Designing a minibinder against a Bacteroidales winged helix-turn-helix regulator

The target is a winged helix-turn-helix transcriptional regulator from a Bacteroidales bacterium.

Target sequence: MNACSCIYSMKEIMEVEVNKEKLERAAYVLKALSHETRLCVLIHLAENKEKSVSDLMKEVGCEQSLLSHHLTDLRAKGILKSRREGQRNLYSINNEQVIPLIECLLNYCK

Starting binder sequence: NSIKEEIYEIMKKMYEKRKKKMSEKQRKIFEQILEYVKEAIEEGEDEDEIIAYGLLFALLVENPDNPFLLSLVVN

Structure prediction before any mutation:
């Protein structure tokens, strides 16, 4: 391999490099989703943009206090966001990269 | 061996099984992720973090041409 060939190979490798911060963020999201209830919540929110706690309770089959704990923690981790509508809190996915990740996970499991 | 080291060995086996069908660019990406995970284990990352890296790696290796999945980990 001549010197010019070697230089081009090095440039090609450097242009397609793993971003450590992105890798850590993707793993962080996957770690947060490693819970049946949390995954179920996110699947429903990916299908329907916003849902109240009571709507999610019906769909997930989870006690309110337990569900509220998961929703609050996912919000604190930046995965979900909420807004107040009257006396209700409506939850939605905060990070748009989460939805495609969920879809890939579901396809992988099929 | 620890569970973390077993996960790392599984990741290596998954990569080696598919390495032959990968481009040189794909191989570089997966080898960089393997090296990062090895360093994370040596630095004492907990089992939950290593499990998460293993799941991510499995998704990437099984879908090496998926541009969305690659965008999660490359510049």
């Amino acid at each position: 391999m001549n010197a010019c060939s070697c230089i081009y190979s090095m440039k090609e490798i450097m242009e397609v490099e793993v971003n450590k911060e992105k890798l850590e963020r993707a793993a962080y999201v996957l770690k947060a989703l490693s819970h049946e209830t949390r995954l179920c919540v996110l699947i429903h929110l990916a299908e329907n943009k916003e849902k109240s706690v009571s709507d999610l309770m019906k769909e997930v089959g989870c006690e309110q206090s337990l569900l509220s704990h998961h929703l609050t923690d996912l919000r604190a981790k930046g995965i979900l966001k909420s807004r107040r509508e009257g006396q209700r809190n409506l939850y939605s996915i905060n990070n748009e990269q989460v939805i495609p990740l969920i879809e890939c996970l579901l396809n992988y499991c099929k | 061996n620890s569970i973390k080291e077993e996960i790392y060995e599984i990741m290596k086996k998954m990569y080696e099984k598919r390495k032959k069908k990968m481009s040189e660019k794909q191989r570089k990406i997966f080898e960089q992720i393997l090296e990062y995970v090895k360093e994370a284990i040596e630095e004492g990352e907990d089992e939950d973090e290593i499990i998460a890296y293993g799941l991510l790696f499995a998704l990437l290796v099984e879908n090496p041409d998926n541009p969305f999945l690659l965008s999660l980990v490359v510049n």

All structures and binding outcomes described here are computed predictions, not measurements.

Trial 1 makes the mutation E62Q in the binder's helix 3. The starting design has no reliable modelled position on the target, so none of its residues can be assigned contacts. The variant ranks about the same. Removing this negative charge does not settle the binder, and the starting design remains the current lead.

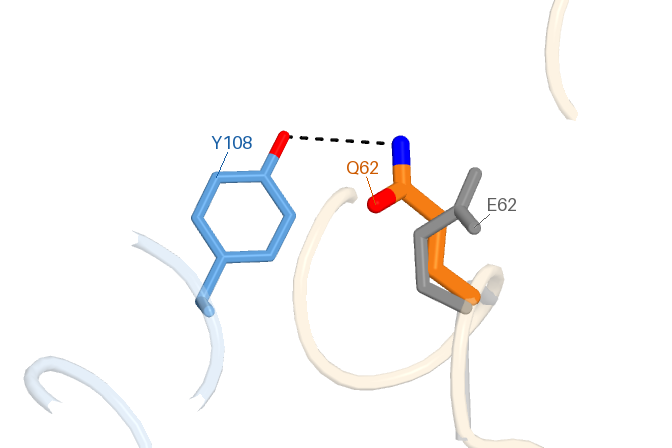
E62Q near target Tyr108, with the old side chain in gray, the new one in orange and target residues in blue. Here and below, any dashes link polar atoms that lie close in one sampled model; the discussion ignores those that don't recur across predictions.

Trial 2 tests V74A, shortening a valine in the binder's C-terminal tail. Predicted binding is essentially unchanged, and the placement remains uncertain.

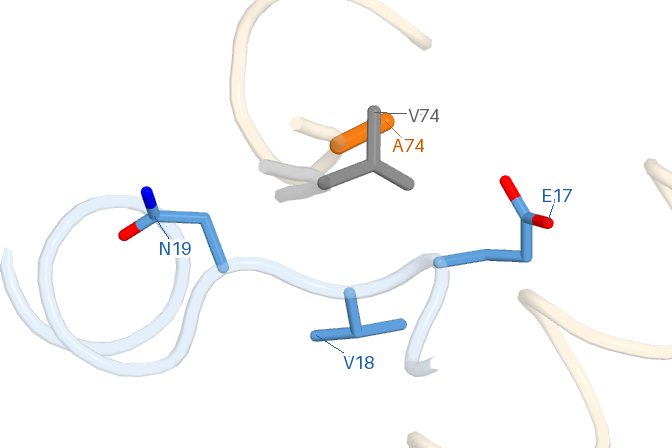
V74A with target Glu17, Val18 and Asn19.

Trial 3 puts a negative charge at the same position with V74D. This variant also ranks level with the current lead and finds no definite place on the target.

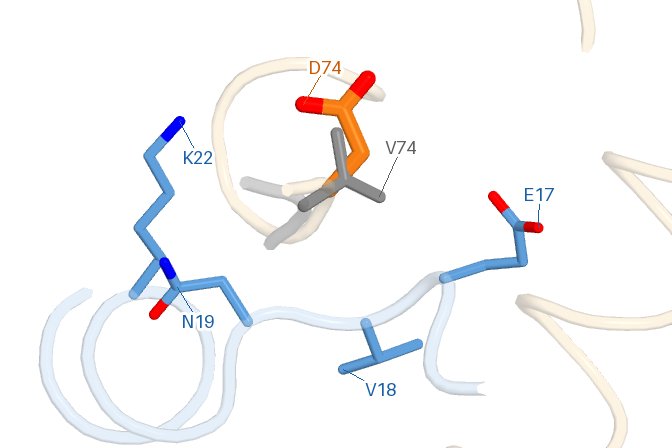
V74D with target Glu17, Val18, Asn19 and Lys22, the old binder overlaid on the new pose.

Trial 4 combines V74A with L56N, which makes a leucine in helix 3 polar. The pair is predicted to impair binding. Since V74A alone is neutral, Asn56 is the likelier cause, though there is no dependable pose to show why.

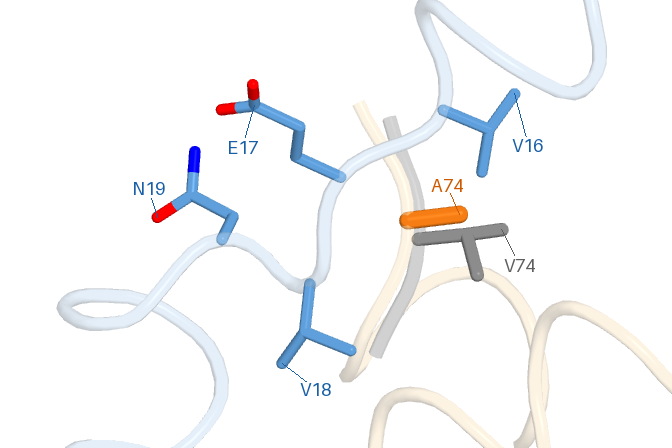
V74A with target Val16, Glu17, Val18 and Asn19.

Trial 5 pairs K28R in helix 2 with V74L in the tail, preserving charge at one position and hydrophobicity at the other. The ranking hardly moves, and the pose is still unresolved.

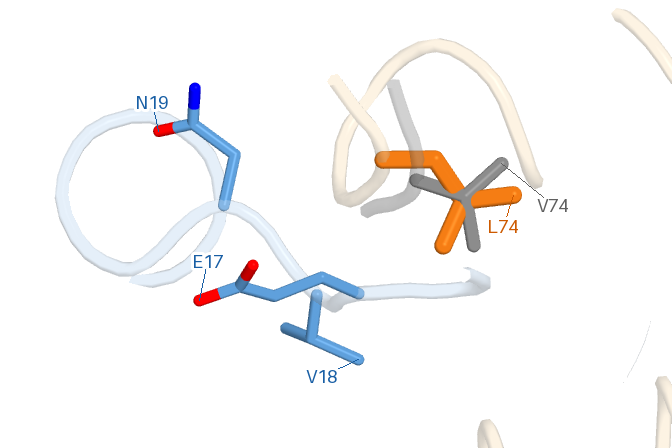
V74L with target Glu17, Val18 and Asn19.

Trial 6 introduces V73Y, exchanging a small branched side chain at the end of helix 4 for an aromatic ring. The variant is predicted to bind worse. Its placement is too uncertain to explain the loss.

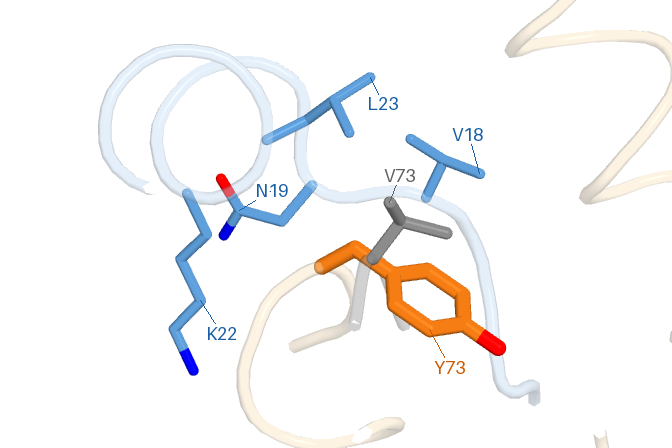
V73Y with target Val18, Asn19, Lys22 and Leu23.

Trial 7 joins L56K, which adds a positive charge to helix 3, with the conservative V73I. It ranks worse, again without a trustworthy pose, and the effects of the two mutations cannot be separated.

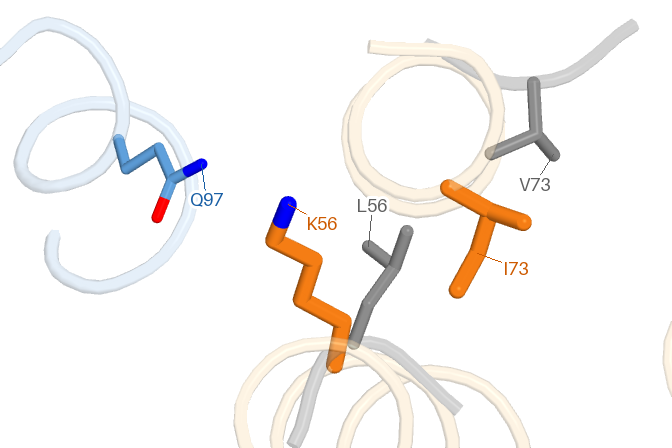
L56K and V73I with target Gln97, the old binder overlaid on the new pose.

Trial 8 makes I33M in helix 2 and S71W in helix 4, introducing a flexible side chain and a very bulky one. Together they are predicted to impair binding. No reliable contacts point to either as the cause, and the starting design is retained.

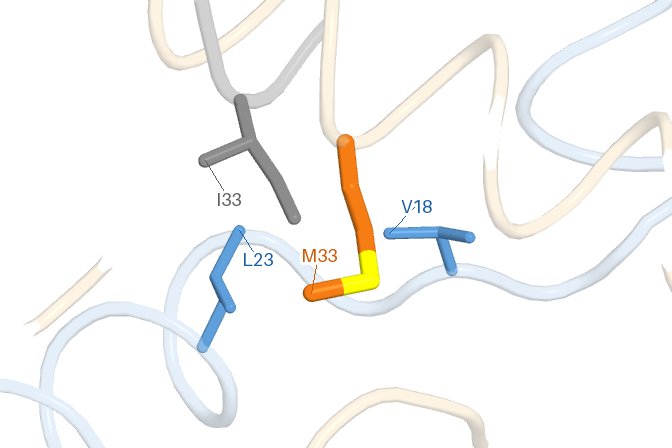
I33M with target Val18 and Leu23.

Trial 9 tests L59M, replacing a branched leucine in helix 3 with the longer, unbranched methionine. The variant is predicted to bind far better and becomes the current lead. The binder now has a well-defined pose, with Met59 nestled against target Leu30, Cys104, Leu105 and Tyr108. Both side chains are hydrophobic, so the advantage probably lies in shape: methionine can bend to fit a patch assembled from distant parts of the target's sequence.

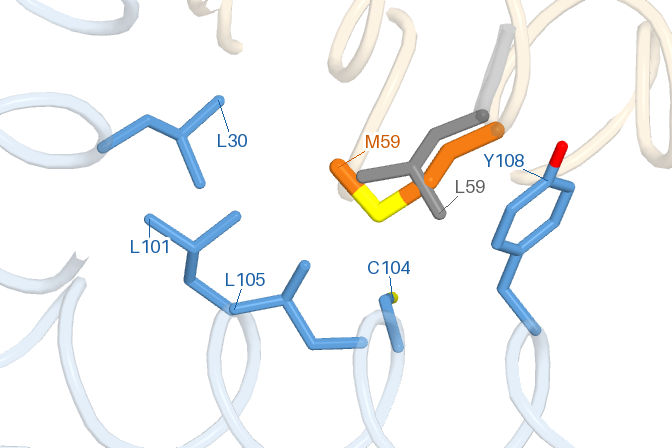
L59M with target Leu30, Leu101, Cys104, Leu105 and Tyr108.

Trial 10 applies L56K alone. In the current lead, binder Leu56 rests against target Leu30. The modelled interface deteriorates sharply, and the binder loses its defined pose. A charged amine is probably costly to bury beside a leucine. A need for hydrophobicity here would also fit the poorer ranks of trials 4 and 7.

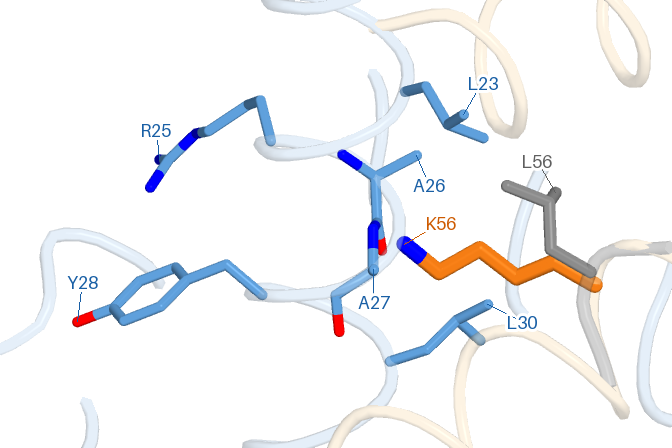
L56K overlaid on the earlier design's pose, with target Leu23, Ala26, Ala27 and Leu30 among the residues drawn.

Trial 11 makes F68Y in helix 4, where the phenylalanine lies against target Gln97, Pro100, Leu101 and Cys104. The added hydroxyl is predicted to impair binding, so Phe68 stays. Of those partners, Tyr68 retains only Pro100. Elsewhere, binder Met59 trades target Tyr108 for Leu101, Leu72 moves from Ala26 to Leu101, Leu56 gains Ala26, and Gln32 loses Glu17. The hydroxyl seems to fit poorly on this mostly nonpolar surface, displacing the ring and shifting the binder.

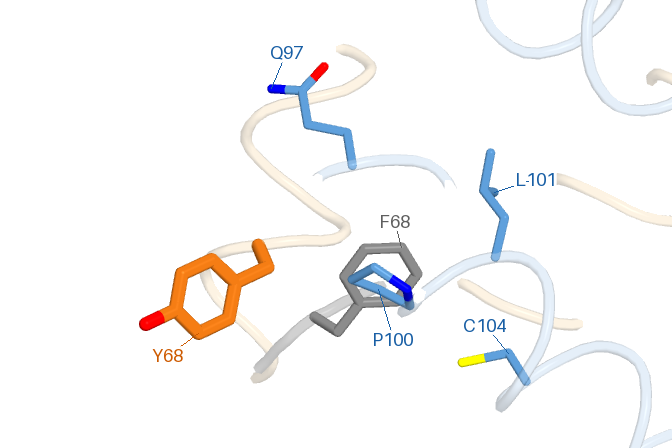
F68Y with target Gln97, Pro100, Leu101 and Cys104.

Trial 12 combines K28R and E62K. Binder Lys28 only grazes target Glu17, while Glu62 leans on target Tyr108. Predicted binding stays about the same, and neither mutation is kept. Arg28 lies against Glu17 and forms a salt bridge with it, and Lys62 maintains the Tyr108 contact despite the reversed charge. A new salt bridge does not guarantee a gain, perhaps because exposed charges are already well satisfied by water.

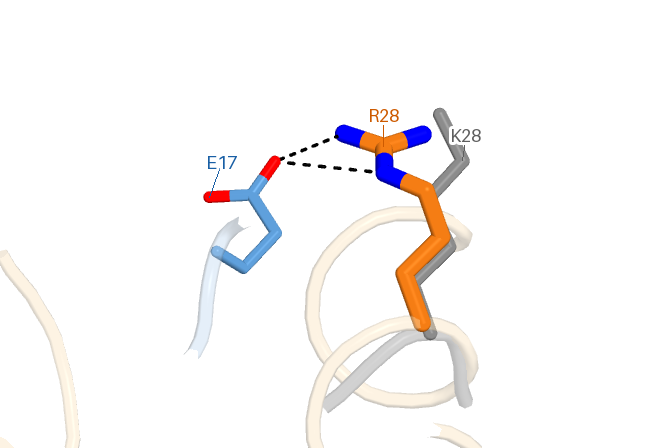
K28R with target Glu17.

Trial 13 pairs K28R with E49T. Lys28 again starts at the margin of target Glu17, and binder Glu49, in helix 3, has a salt bridge to target Lys31. The modelled interface improves, and both mutations enter the current lead. Arg28 now bridges to target Glu15 as well as Glu17, while Thr49 hydrogen-bonds to Lys31. Arginine's broad charged group may suit this acidic stretch, and a neutral threonine may relieve repulsion among the binder's acidic residues around position 49. Neither mutation is tested alone, so the credit belongs to the pair.

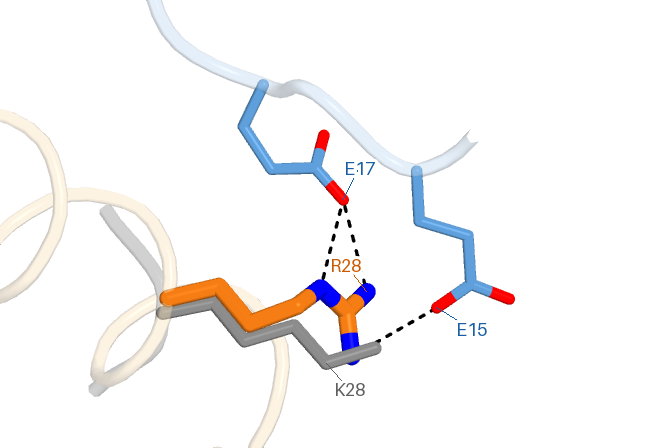
K28R with target Glu15 and Glu17.

Trial 14 makes E24P and A58G. Binder Glu24, early in helix 2, has no lasting contact with the target, whereas Ala58 in helix 3 touches target Tyr108. The variant ranks better, and both mutations are carried forward. Pro24 also makes no stable contact, and Gly58 just brushes Tyr108. Binder Ile29 loses target Val18, and Leu55 loses Tyr108, so the contacts do not explain the gain. Proline may steady the start of its helix, or glycine may give the tyrosine room.

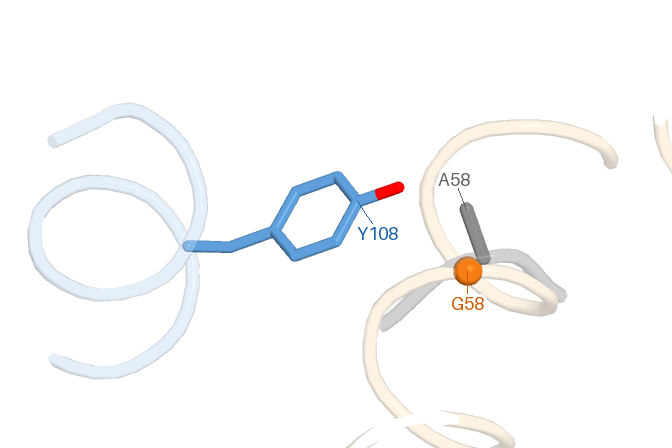
A58G with target Tyr108.

Trial 15 tests Y36I with M59L. Binder Tyr36, in helix 2, lies across target Lys20, Leu23 and Glu24 and hydrogen-bonds to Glu24, while Met59 fills the patch formed by Leu30, Cys104, Leu105 and Tyr108. The variant is predicted to bind far worse and is set aside. Ile36 loses Glu24 entirely, Leu59 no longer reaches Leu30 or Cys104, and binder Phe68 also parts from Cys104. New contacts from binder Ile29 to target Val18, Gln32 to Glu17 and Val73 to Leu23 do not compensate. Trial 9 suggests that losing methionine matters, although Y36I may contribute too.

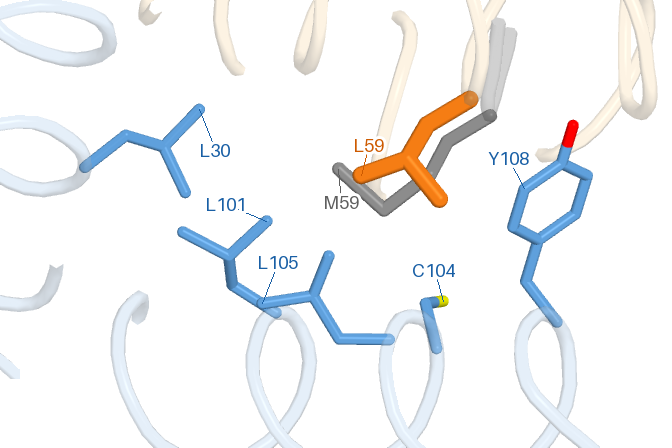
M59L with target Leu30, Leu101, Cys104, Leu105 and Tyr108.

Trial 16 combines Y36F and G58L. The first removes the hydroxyl that bonds to target Glu24, and the second adds bulk where glycine skims target Tyr108. The modelled interface deteriorates greatly, and the current lead stands. Phe36 keeps the tyrosine's neighbours but not its hydrogen bond. Leu58 presses against Tyr108, while binder Met59 loses that residue and Phe68 loses target Gln97 and Leu101. The leucine may wedge the surfaces apart, but its effect cannot be separated from that of the missing hydroxyl.

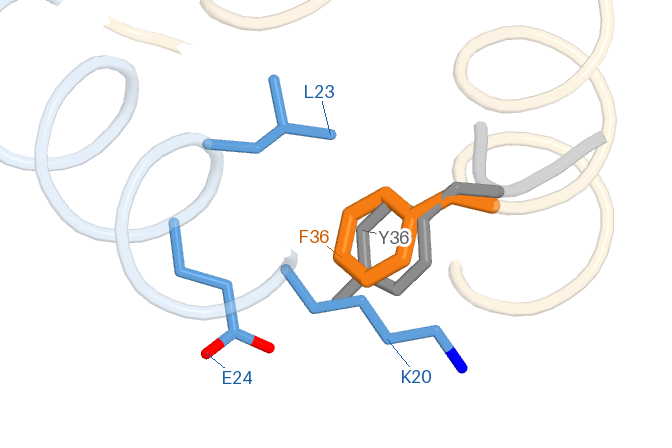
Y36F with target Lys20, Leu23 and Glu24.

Trial 17 makes I10Q and E62Q. Binder Ile10, in helix 1, has no persistent target contact, and Glu62 sits against target Tyr108. The pair is predicted to improve binding and is kept. Gln10 likewise makes no lasting contact, and Gln62 stays on Tyr108, so the contacts offer no clear reason. E62Q alone is neutral in trial 1, but that binder lacks a settled pose, so the comparison cannot assign the gain to I10Q.

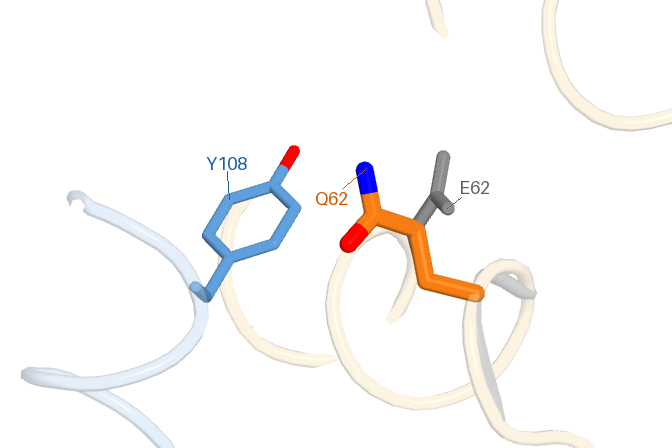
E62Q with target Tyr108.

The design from trial 17 is the best overall. It carries I10Q, E24P, K28R, E49T, A58G, L59M and E62Q, and is predicted to bind far better than the starting design, with a well-defined interface.

Final binder sequence: NSIKEEIYEQMKKMYEKRKKKMSPKQRRIFEQILEYVKEAIEEGEDEDTIIAYGLLFGMLVQNPDNPFLLSLVVN

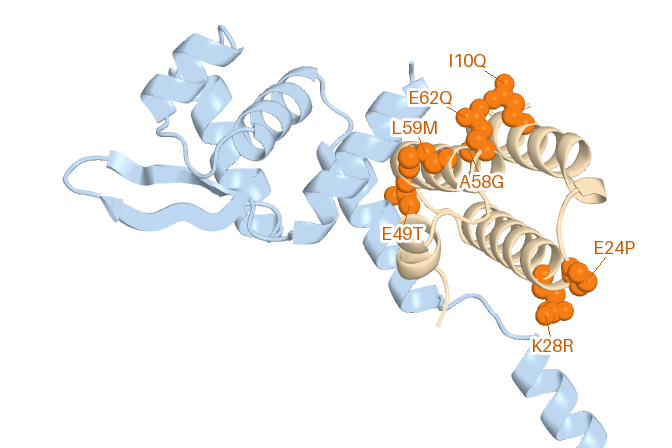
The final complex, with the target in pale blue, the binder in pale orange and the side chains that differ from the start as orange spheres.

The predictions favor a binder that closely fits the target's hydrophobic surface around Leu30, Leu101, Cys104, Leu105 and Tyr108. The clearest preferences, each supported by a single mutation, are flexible methionine over leucine at binder position 59, leucine over lysine at 56, and phenylalanine over tyrosine at 68. Binder Ala52, Leu55 and Leu69 extend this nonpolar face, while Ile33 and Tyr53 cover target Leu23.

Around that core, the predictions favor polar partners, although the evidence comes from paired mutations. Binder Tyr36 offers both a ring and a hydrogen bond to target Glu24, Arg28 pairs with Glu17, and Thr49 joins Asp46 in engaging Lys31. In the final model, binder Gln32 also hydrogen-bonds to the target backbone at Glu15, Glu17 and Val18, and the binder's C-terminal residues bond to Glu17, Asn19 and Lys22. The changes to avoid are a polar or charged side chain at 56, a hydroxyl at 68, a return to leucine at 59 and, less certainly, bulk at 58 or loss of the tyrosine at 36.